# Exploring a minibinder's interface with a phosphotransferase

Our target is a phosphotransferase from Actinomycetes, or possibly one domain of it: MVNAGAVFRHGALVERPAPRTARALHAHLLALREHGFDAAPRPVRLTADGREQLTFIPGDVALPPFPRWVMTETALRSVGSLLRRLHDASAAIAVDACVEWPRSLADPAGGTMLCHNDVCVENVVFRDGRAAALIDFDLAAPGRAVWDVAMTARYWVPMLDPASAAALHPAGLDAPRRLRILADGYGLTPQQRAELPDVMEQATASCRVFVADLVADGDPVYTQVLSERGGWQRWDRIQGWLVAHHDLFTAALLN

Our starting design is an 82-residue minibinder: MFFEFFLFLQSEQGIEILEEALEKARKDPESGIKFLEEVQNESGFFPPFIVKLIIKLLKENPNITPEEVYREVYKKFFKFFR

Computed backbone of the complex, before any changes:
Amino acid sequence: MVNAGAVFRHGALVERPAPRTARALHAHLLALREHGFDAAPRPVRLTADGREQLTFIPGDVALPPFPRWVMTETALRSVGSLLRRLHDASAAIAVDACVEWPRSLADPAGGTMLCHNDVCVENVVFRDGRAAALIDFDLAAPGRAVWDVAMTARYWVPMLDPASAAALHPAGLDAPRRLRILADGYGLTPQQRAELPDVMEQATASCRVFVADLVADGDPVYTQVLSERGGWQRWDRIQGWLVAHHDLFTAALLN
Amino acid sequence: MFFEFFLFLQSEQGIEILEEALEKARKDPESGIKFLEEVQNESGFFPPFIVKLIIKLLKENPNITPEEVYREVYKKFFKFFR
């Protein structure tokens, strides 16, 4: 479920609506710090009115249209490395199976590690042109590390056909090369690299289902927003492009 | 139309309009609403559902900034449709 409430900064703190899993997420964020990962918000409290307070993380956060400084190859490699640091710490933390983790963008295969699931451009805080921290863990759920990498690739390569990418991204982004850079920054194993093109197709399909659910269940304006962005025909084009480039991505990752 | 509105909000002109609307609404919410409706009538860029969201945000945080407004507009309506 997308968090609809407003995010406010109160000096060194951020106050926002608490996700339903906030208690488990706060415990996880503290455990990440105990395992050497402090590049995420520190939880401060859950308030009686259903909001949470976490530390504010200083730095630069880009919104669309994305400027070149956030889309450099150095920036991309650093996103991969930051995600690897998160996963190394997260893998050491037992995930509470009794928690009803969000299913919206969760890995359908499940897993034993809590994935972020939403490492989009606006959820990475930058300092000096490098990824410094991750924010907004509201969609976190158990899954495979390769799922989180696939979700990240969707946003950062990006895994969009050229017409779709051009709307919000700088010109000249070489998708196979950028996928390799992300994979190298993360340090994916050969097995994970072999899996990644299929997992990216699965992740894209899951995001399409998520959007369809928003349109079906949400505000009627979402139908209009979808139409203005090119409708389901645009999603067909994105998915077709991804399938058509599957072997090119495999070659980029493994050669 | 709606995605163009989000891009407009990030422009210098869009931010200036937002700052004026928020300043008026802090003094008198109905004044802020009227201002945005007038801008919408002239430009088509402030549809009623956006005006409702802006007023709701101002009520929740009277010191909200234009940047916080367009971040909330993006998060509410555009993030998953990009």

Let's begin with the site. The target offers a largely hydrophobic helical surface running from Phe210 to Leu226, an acidic cluster of Asp118, Glu122 and Asp136, and a loop carrying Leu63, Pro64 and Pro65. Its N-terminal segment, around Ala6 and Phe8, also takes part. The binder meets these mainly through helix 1, helix 5 and its C-terminal tail.

All the structures here come from modelling, and every effect on binding is predicted from them, not measured. Mutations always refer to the binder, and each design is built on the running best and compared with it.

## 1. Phe77Asn

We begin in helix 5 with Phe77Asn, which is predicted to be strongly deleterious. Phenylalanine rests against the target's Val221, whereas asparagine only grazes Val221 and Val225, and the binder repositions. A small polar amide is probably a poor cover for this greasy surface.

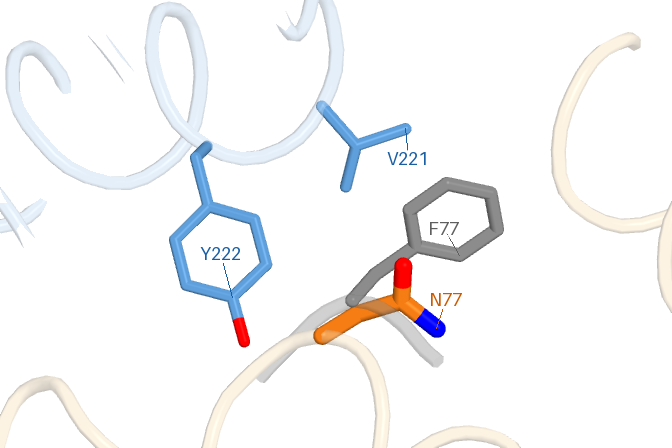
Phe77Asn, with the old side chain in gray, the new one in orange and the target's Val221 and Tyr222 in blue. Dashes in these pictures mark polar contacts in a single prediction; some don't hold up in repeat predictions, and the text doesn't count them.

## 2. Phe2Met + Phe49Leu + Phe81Trp

With Phe2Met + Phe49Leu + Phe81Trp, we get a much poorer predicted binder. In the tail, Phe81 nestles among the target's Val211, Leu214, Val215, Tyr222, Val225 and Leu226; tryptophan loses Leu214. In helix 1, Met2 gives up the target's Val221 and Gln224, while Leu49 in helix 4 keeps Val221. The binder also moves, perhaps to accommodate the larger ring, but we cannot single out one mutation.

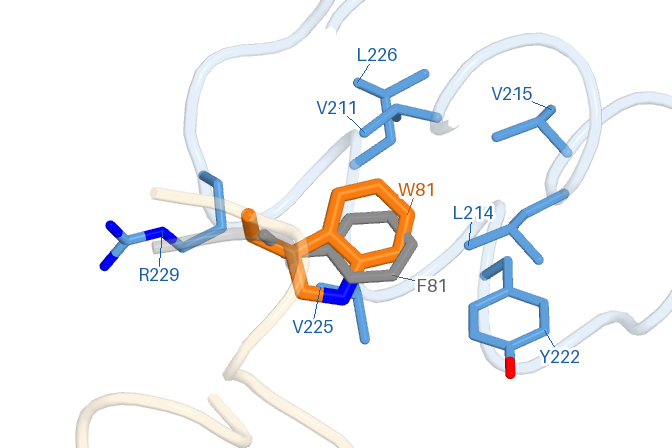
Phe81Trp among target residues including Val211, Leu214 and Tyr222.

## 3. Phe2Tyr + Phe49Tyr + Phe81Met

At the same positions, Phe2Tyr + Phe49Tyr + Phe81Met ranks lower than the start. Methionine also misses the target's Leu214, Tyr2 lets go of its Val221 and Glu228, and Tyr49 stays on Val221. A flexible chain may fill the pocket less well than a flat ring, though the three effects are entangled.

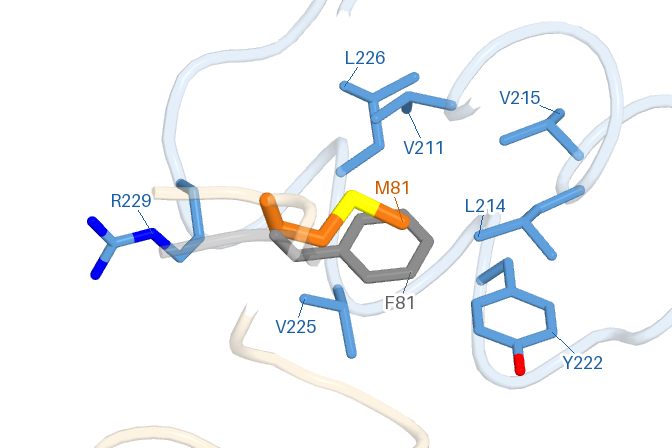
Phe81Met with target residues including Leu214, Val215 and Leu226.

## 4. Phe3Asn + Leu57Ile + Lys75Leu

Next, Phe3Asn + Leu57Ile + Lys75Leu is predicted to be neutral. Asn3 only brushes the target's Leu168, where phenylalanine sits firmly, and Ile57 loses a marginal contact with its Ala6. Leu75 gives up a hydrogen bond to the target's Gly5 backbone, but also removes a positive charge near its Arg16. Losses and relief may cancel, and the start remains the running best.

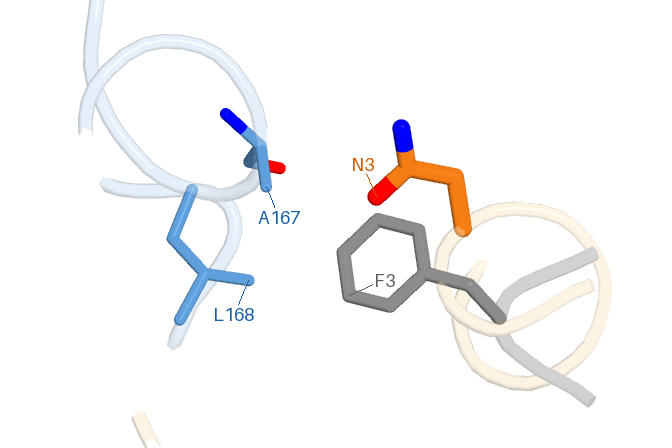
Phe3Asn near the target's Ala167 and Leu168, with the old binder superimposed on the new pose.

## 5. Phe3Trp

Phe3Trp is computed to be favorable. This helix 1 residue retains its contact with the target's Leu168 and now reaches Val225 and Arg229. It also hydrogen-bonds to the Val225 backbone and, through its own backbone, to the target's Glu228. The indole's broader face and NH donor plausibly explain the gain. This becomes the running best.

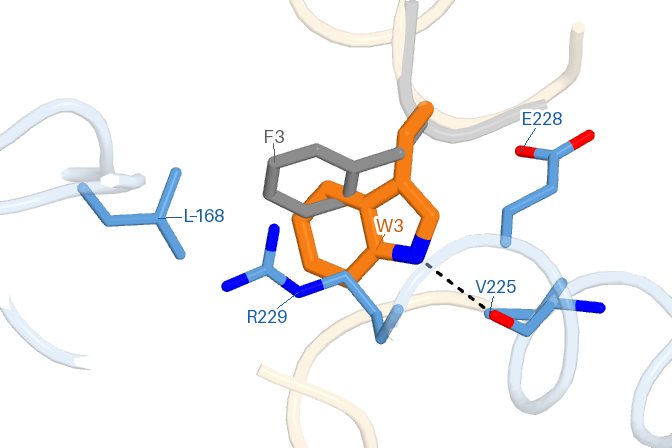
Phe3Trp beside the target's Leu168, Val225, Glu228 and Arg229.

## 6. Leu7Val + Leu53Tyr + Leu58Phe

Adding Leu7Val + Leu53Tyr + Leu58Phe gives a better predicted binder. Val7 touches the target's Pro65 just as leucine does, and neither helix 4 position has a lasting target contact before or after. The binder's Trp3 trades the target's Val225, hydrogen bond included, for Pro64. These contacts offer no clear explanation. We carry all three mutations forward.

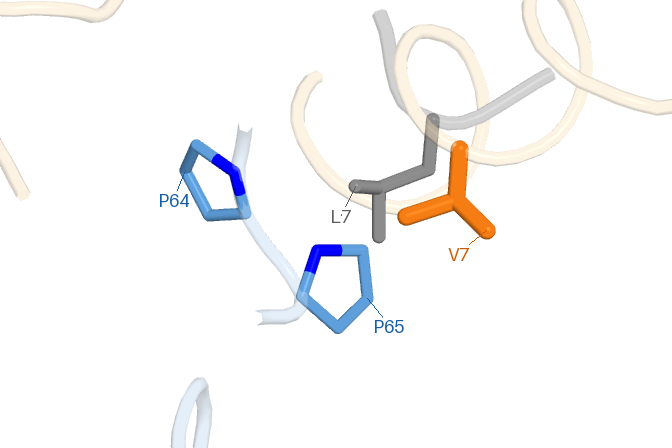
Leu7Val next to the target's Pro64 and Pro65.

## 7. Glu60Gln

Glu60Gln ranks about level with the running best, so we keep glutamate. In helix 4, it only skims the target's Ala6 and Phe8, and glutamine skims just Ala6. With so little contact, the charge seems to matter little.

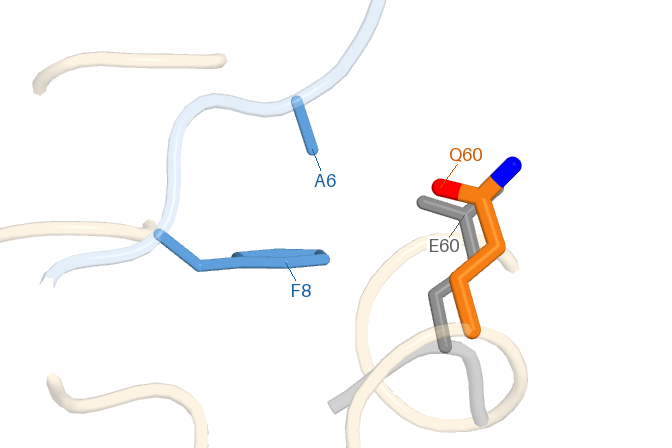
Glu60Gln near the target's Ala6 and Phe8.

## 8. Phe49Ala

The prediction for Phe49Ala is neutral, and it is not retained. Alanine still touches the target's Val221, which the binder's Phe2 now reaches too. The ring at 49 appears dispensable, although Phe77, on the same valine, does not tolerate asparagine.

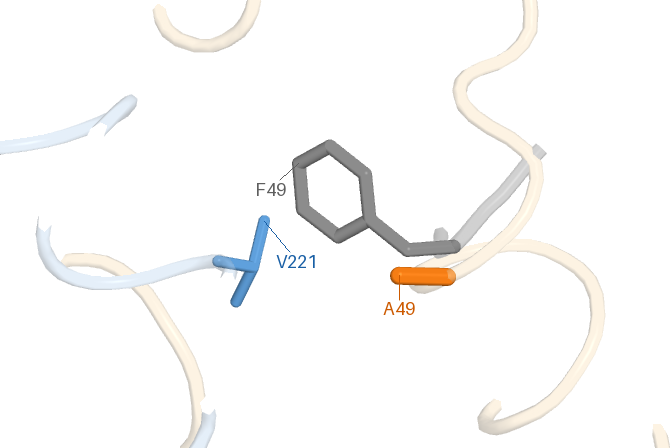
Phe49Ala against the target's Val221.

## 9. Phe2Tyr + Phe77Val + Arg82Leu

Together, Phe2Tyr + Phe77Val + Arg82Leu are computed to be unfavorable. Tyr2 gains a hydrogen bond to the target's Gln224, but Val77 loses hold of its Val221. At the binder's C-terminus, leucine exchanges arginine's salt bridge to Glu122 and contact with Tyr155 for the target's Pro64, Leu168 and Arg229. The losses at 77, 82 or both may outweigh the gains.

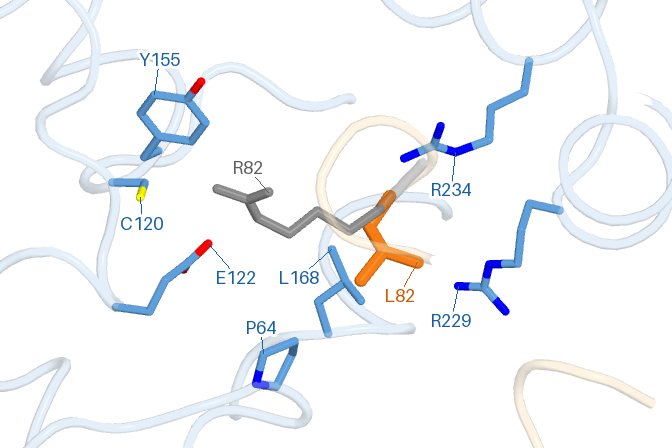
Arg82Leu with target residues including Pro64, Glu122, Tyr155 and Leu168.

## 10. Tyr74Arg + Lys79Tyr + Arg82Glu

Tyr74Arg + Lys79Tyr + Arg82Glu ranks far lower. Arg74, in helix 5, forms salt bridges with the target's Asp118 and Glu122, but abandons tyrosine's seat on Leu63 and Pro64. Tyr79 swaps lysine's bridges to the target's Asp118 and Asp136 for contacts with Ser104 and Leu105. Glu82 puts a negative charge beside the target's Glu122, and the binder settles differently. Stripping positive charge from the tail is a likely contributor.

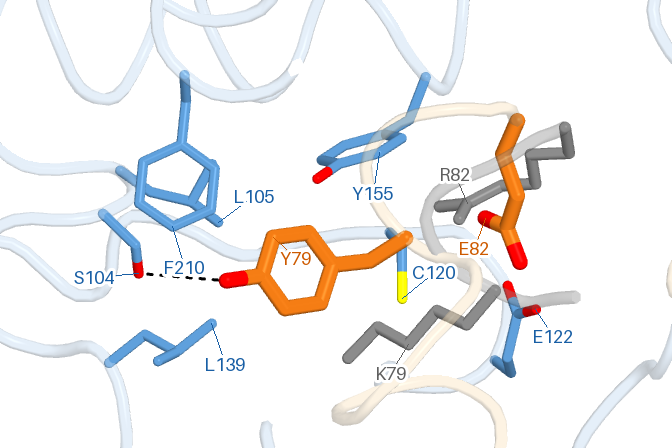
Lys79Tyr + Arg82Glu with target residues including Ser104, Leu105, Glu122 and Tyr155.

## 11. Phe35Tyr

In helix 3, Phe35Tyr is predicted to be neutral. Neither ring makes sustained contact with the target, so the added hydroxyl presumably has nothing there to engage. The running best stands.

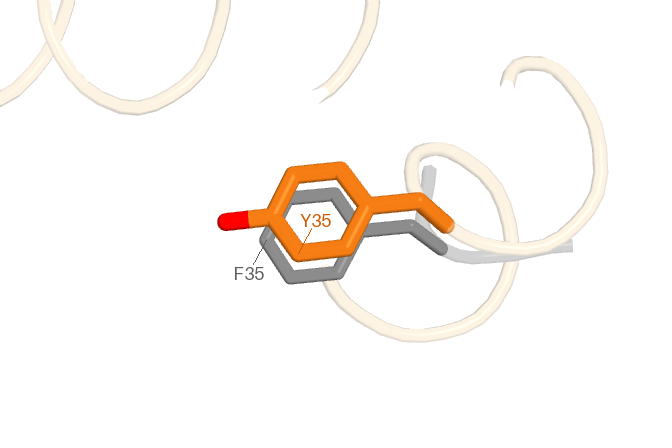
Phe35Tyr, with no target residue near enough to show.

## 12. Arg82Ala

On its own, Arg82Ala yields a much poorer predicted binder. Alanine keeps a backbone hydrogen bond to the target's Arg234 and touches Leu168, but the Glu122 salt bridge and Tyr155 contact disappear. The binder's Tyr74 also loses its hydrogen bond to Glu122. Arginine's charge and reach thus seem important, perhaps also for holding neighboring contacts in place.

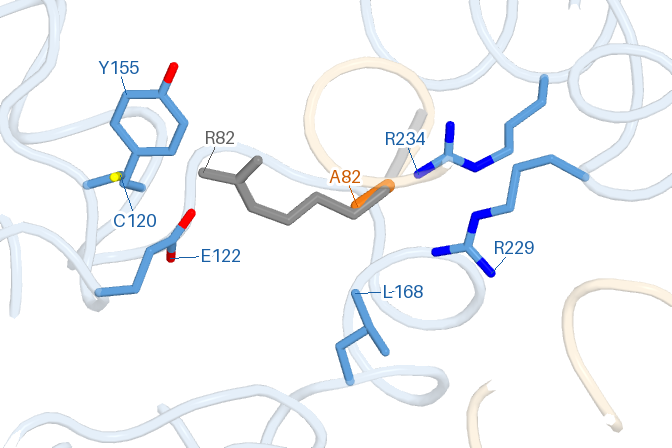
Arg82Ala with target residues including Glu122, Tyr155, Leu168 and Arg234.

## 13. Pro66Val

Pro66Val is computed to be unfavorable. Neither residue consistently touches the target, so direct contacts don't explain this. Proline may help shape the beginning of helix 5, but that is conjecture.

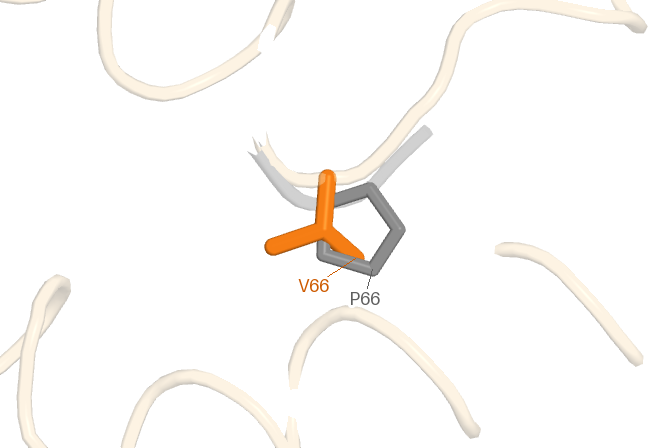
Pro66Val, too far from the target for any of its residues to be drawn.

## 14. Lys79Ser

Back in the tail, Lys79Ser is predicted to be deleterious. Lysine pairs with the target's Asp118 and Asp136, while short, uncharged serine merely grazes Glu122. The binder's Arg82 picks up a salt bridge to Asp118, apparently without making up the loss.

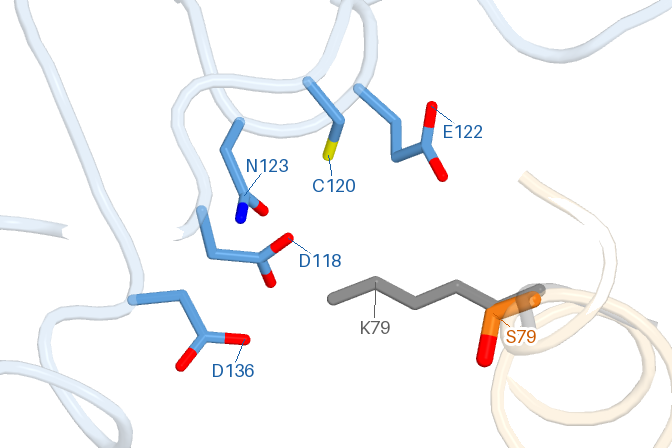
Lys79Ser facing target residues including Asp118, Glu122 and Asp136.

## 15. Phe81Tyr

With Phe81Tyr, the design ranks far lower. Tyrosine gains a hydrogen bond to the target's Tyr222 backbone but loses Leu214, as tryptophan and methionine do. Here the position is isolated, and the only addition is a hydroxyl. We can infer that this hydrophobic pocket closely suits phenylalanine, and that an extra hydrogen bond need not repay a disturbed fit.

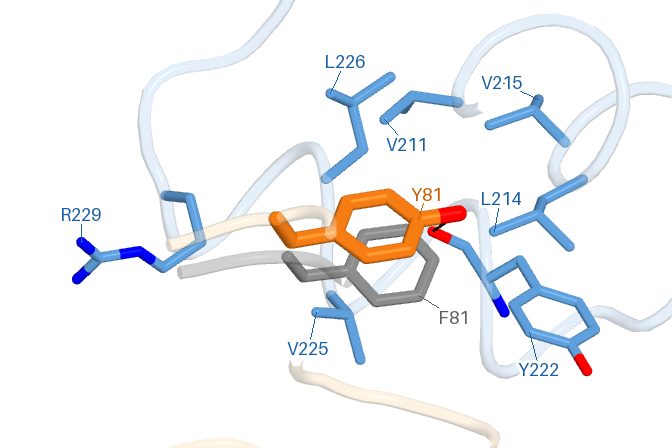
Phe81Tyr among target residues including Leu214, Tyr222 and Val225.

## 16. Glu72Ala

Glu72Ala, in helix 5, is predicted to be beneficial. Alanine stays against the target's Ala6 but gives up glutamate's packing and hydrogen bond with Val7. Meanwhile, the binder's Lys75 gains hydrogen bonds to the backbone of the target's Asn3 and Gly5, and contact with Ala4. Removing a nearby acid may free the lysine to engage this segment. This is our new running best.

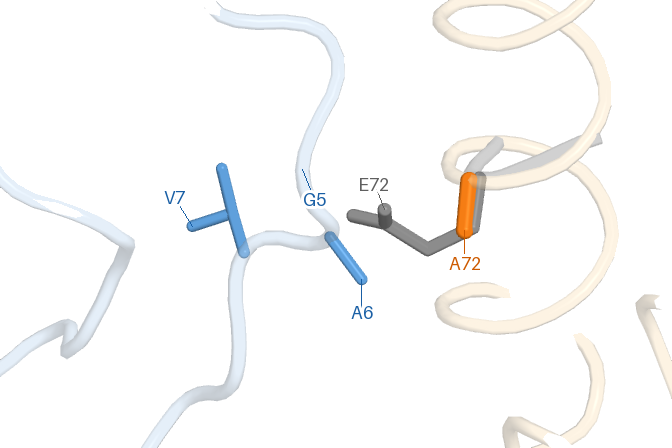
Glu72Ala beside the target's Gly5, Ala6 and Val7.

## 17. Phe2Glu + Val7Thr + Lys79Met

Phe2Glu + Val7Thr + Lys79Met is computed to be strongly unfavorable. Glu2 loses the target's Gln224 and Val225, and Thr7 scarcely reaches its Pro65. Met79 lies against the target's Glu122 but cannot form lysine's salt bridges to Asp118 and Asp136. That echoes Lys79Ser, though the more polar helix 1 may share the blame.

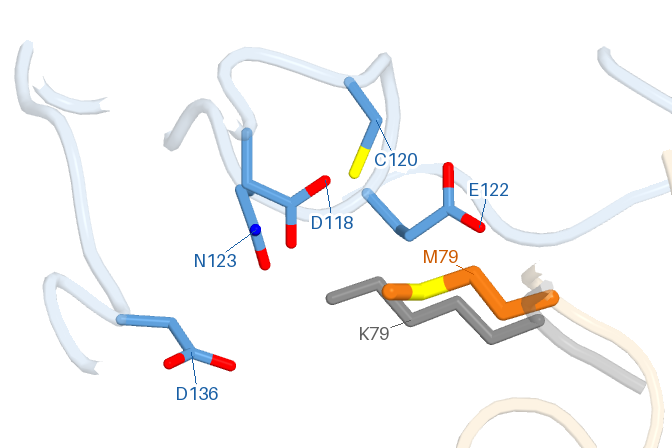
Lys79Met facing target residues including Asp118, Glu122 and Asp136.

## What this target wants

The overall best is design 16, a far better predicted binder than the start, with a confidently modelled interface. It carries Phe3Trp + Leu7Val + Leu53Tyr + Leu58Phe + Glu72Ala.

Here is its sequence: MFWEFFVFLQSEQGIEILEEALEKARKDPESGIKFLEEVQNESGFFPPFIVKYIIKLFKENPNITPEEVYRAVYKKFFKFFR

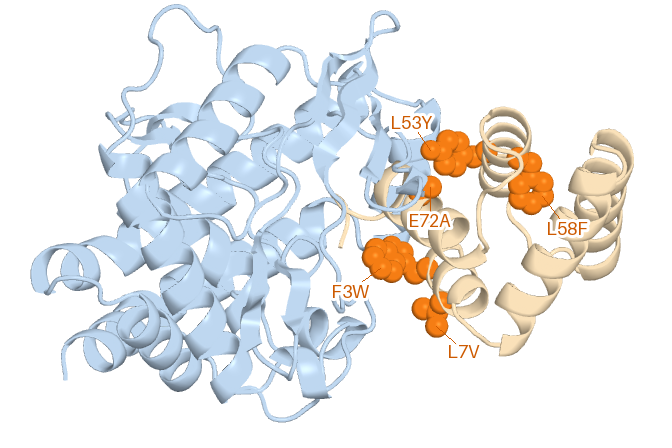
The final complex, with the target in pale blue, the binder in pale orange and the side chains that differ from the start as orange spheres.

The predictions favor a binder whose tail combines charge with hydrophobic fit: Lys79 for the target's Asp118 and Asp136, Arg82 for its Glu122 and Tyr155, and Phe81 for the pocket around its Leu214 and Tyr222.

In helix 5, they favor phenylalanine at 77 against the target's Val221, and small, uncharged alanine at 72 beside its Ala6. In helix 1, they favor tryptophan at 3 against the target's Leu168 and Arg229. Keeping Phe2, a nonpolar residue at 7 and Tyr74 also looks sensible, though that evidence comes only from combined mutations. Binder positions 35, 49 and 60 tolerate the single changes tried.

The predictions argue against neutralizing or reversing the tail's positive charges, putting a small polar residue at 77, or replacing Phe81, even with another aromatic. They also favor leaving Pro66 in place, although it lies away from the target.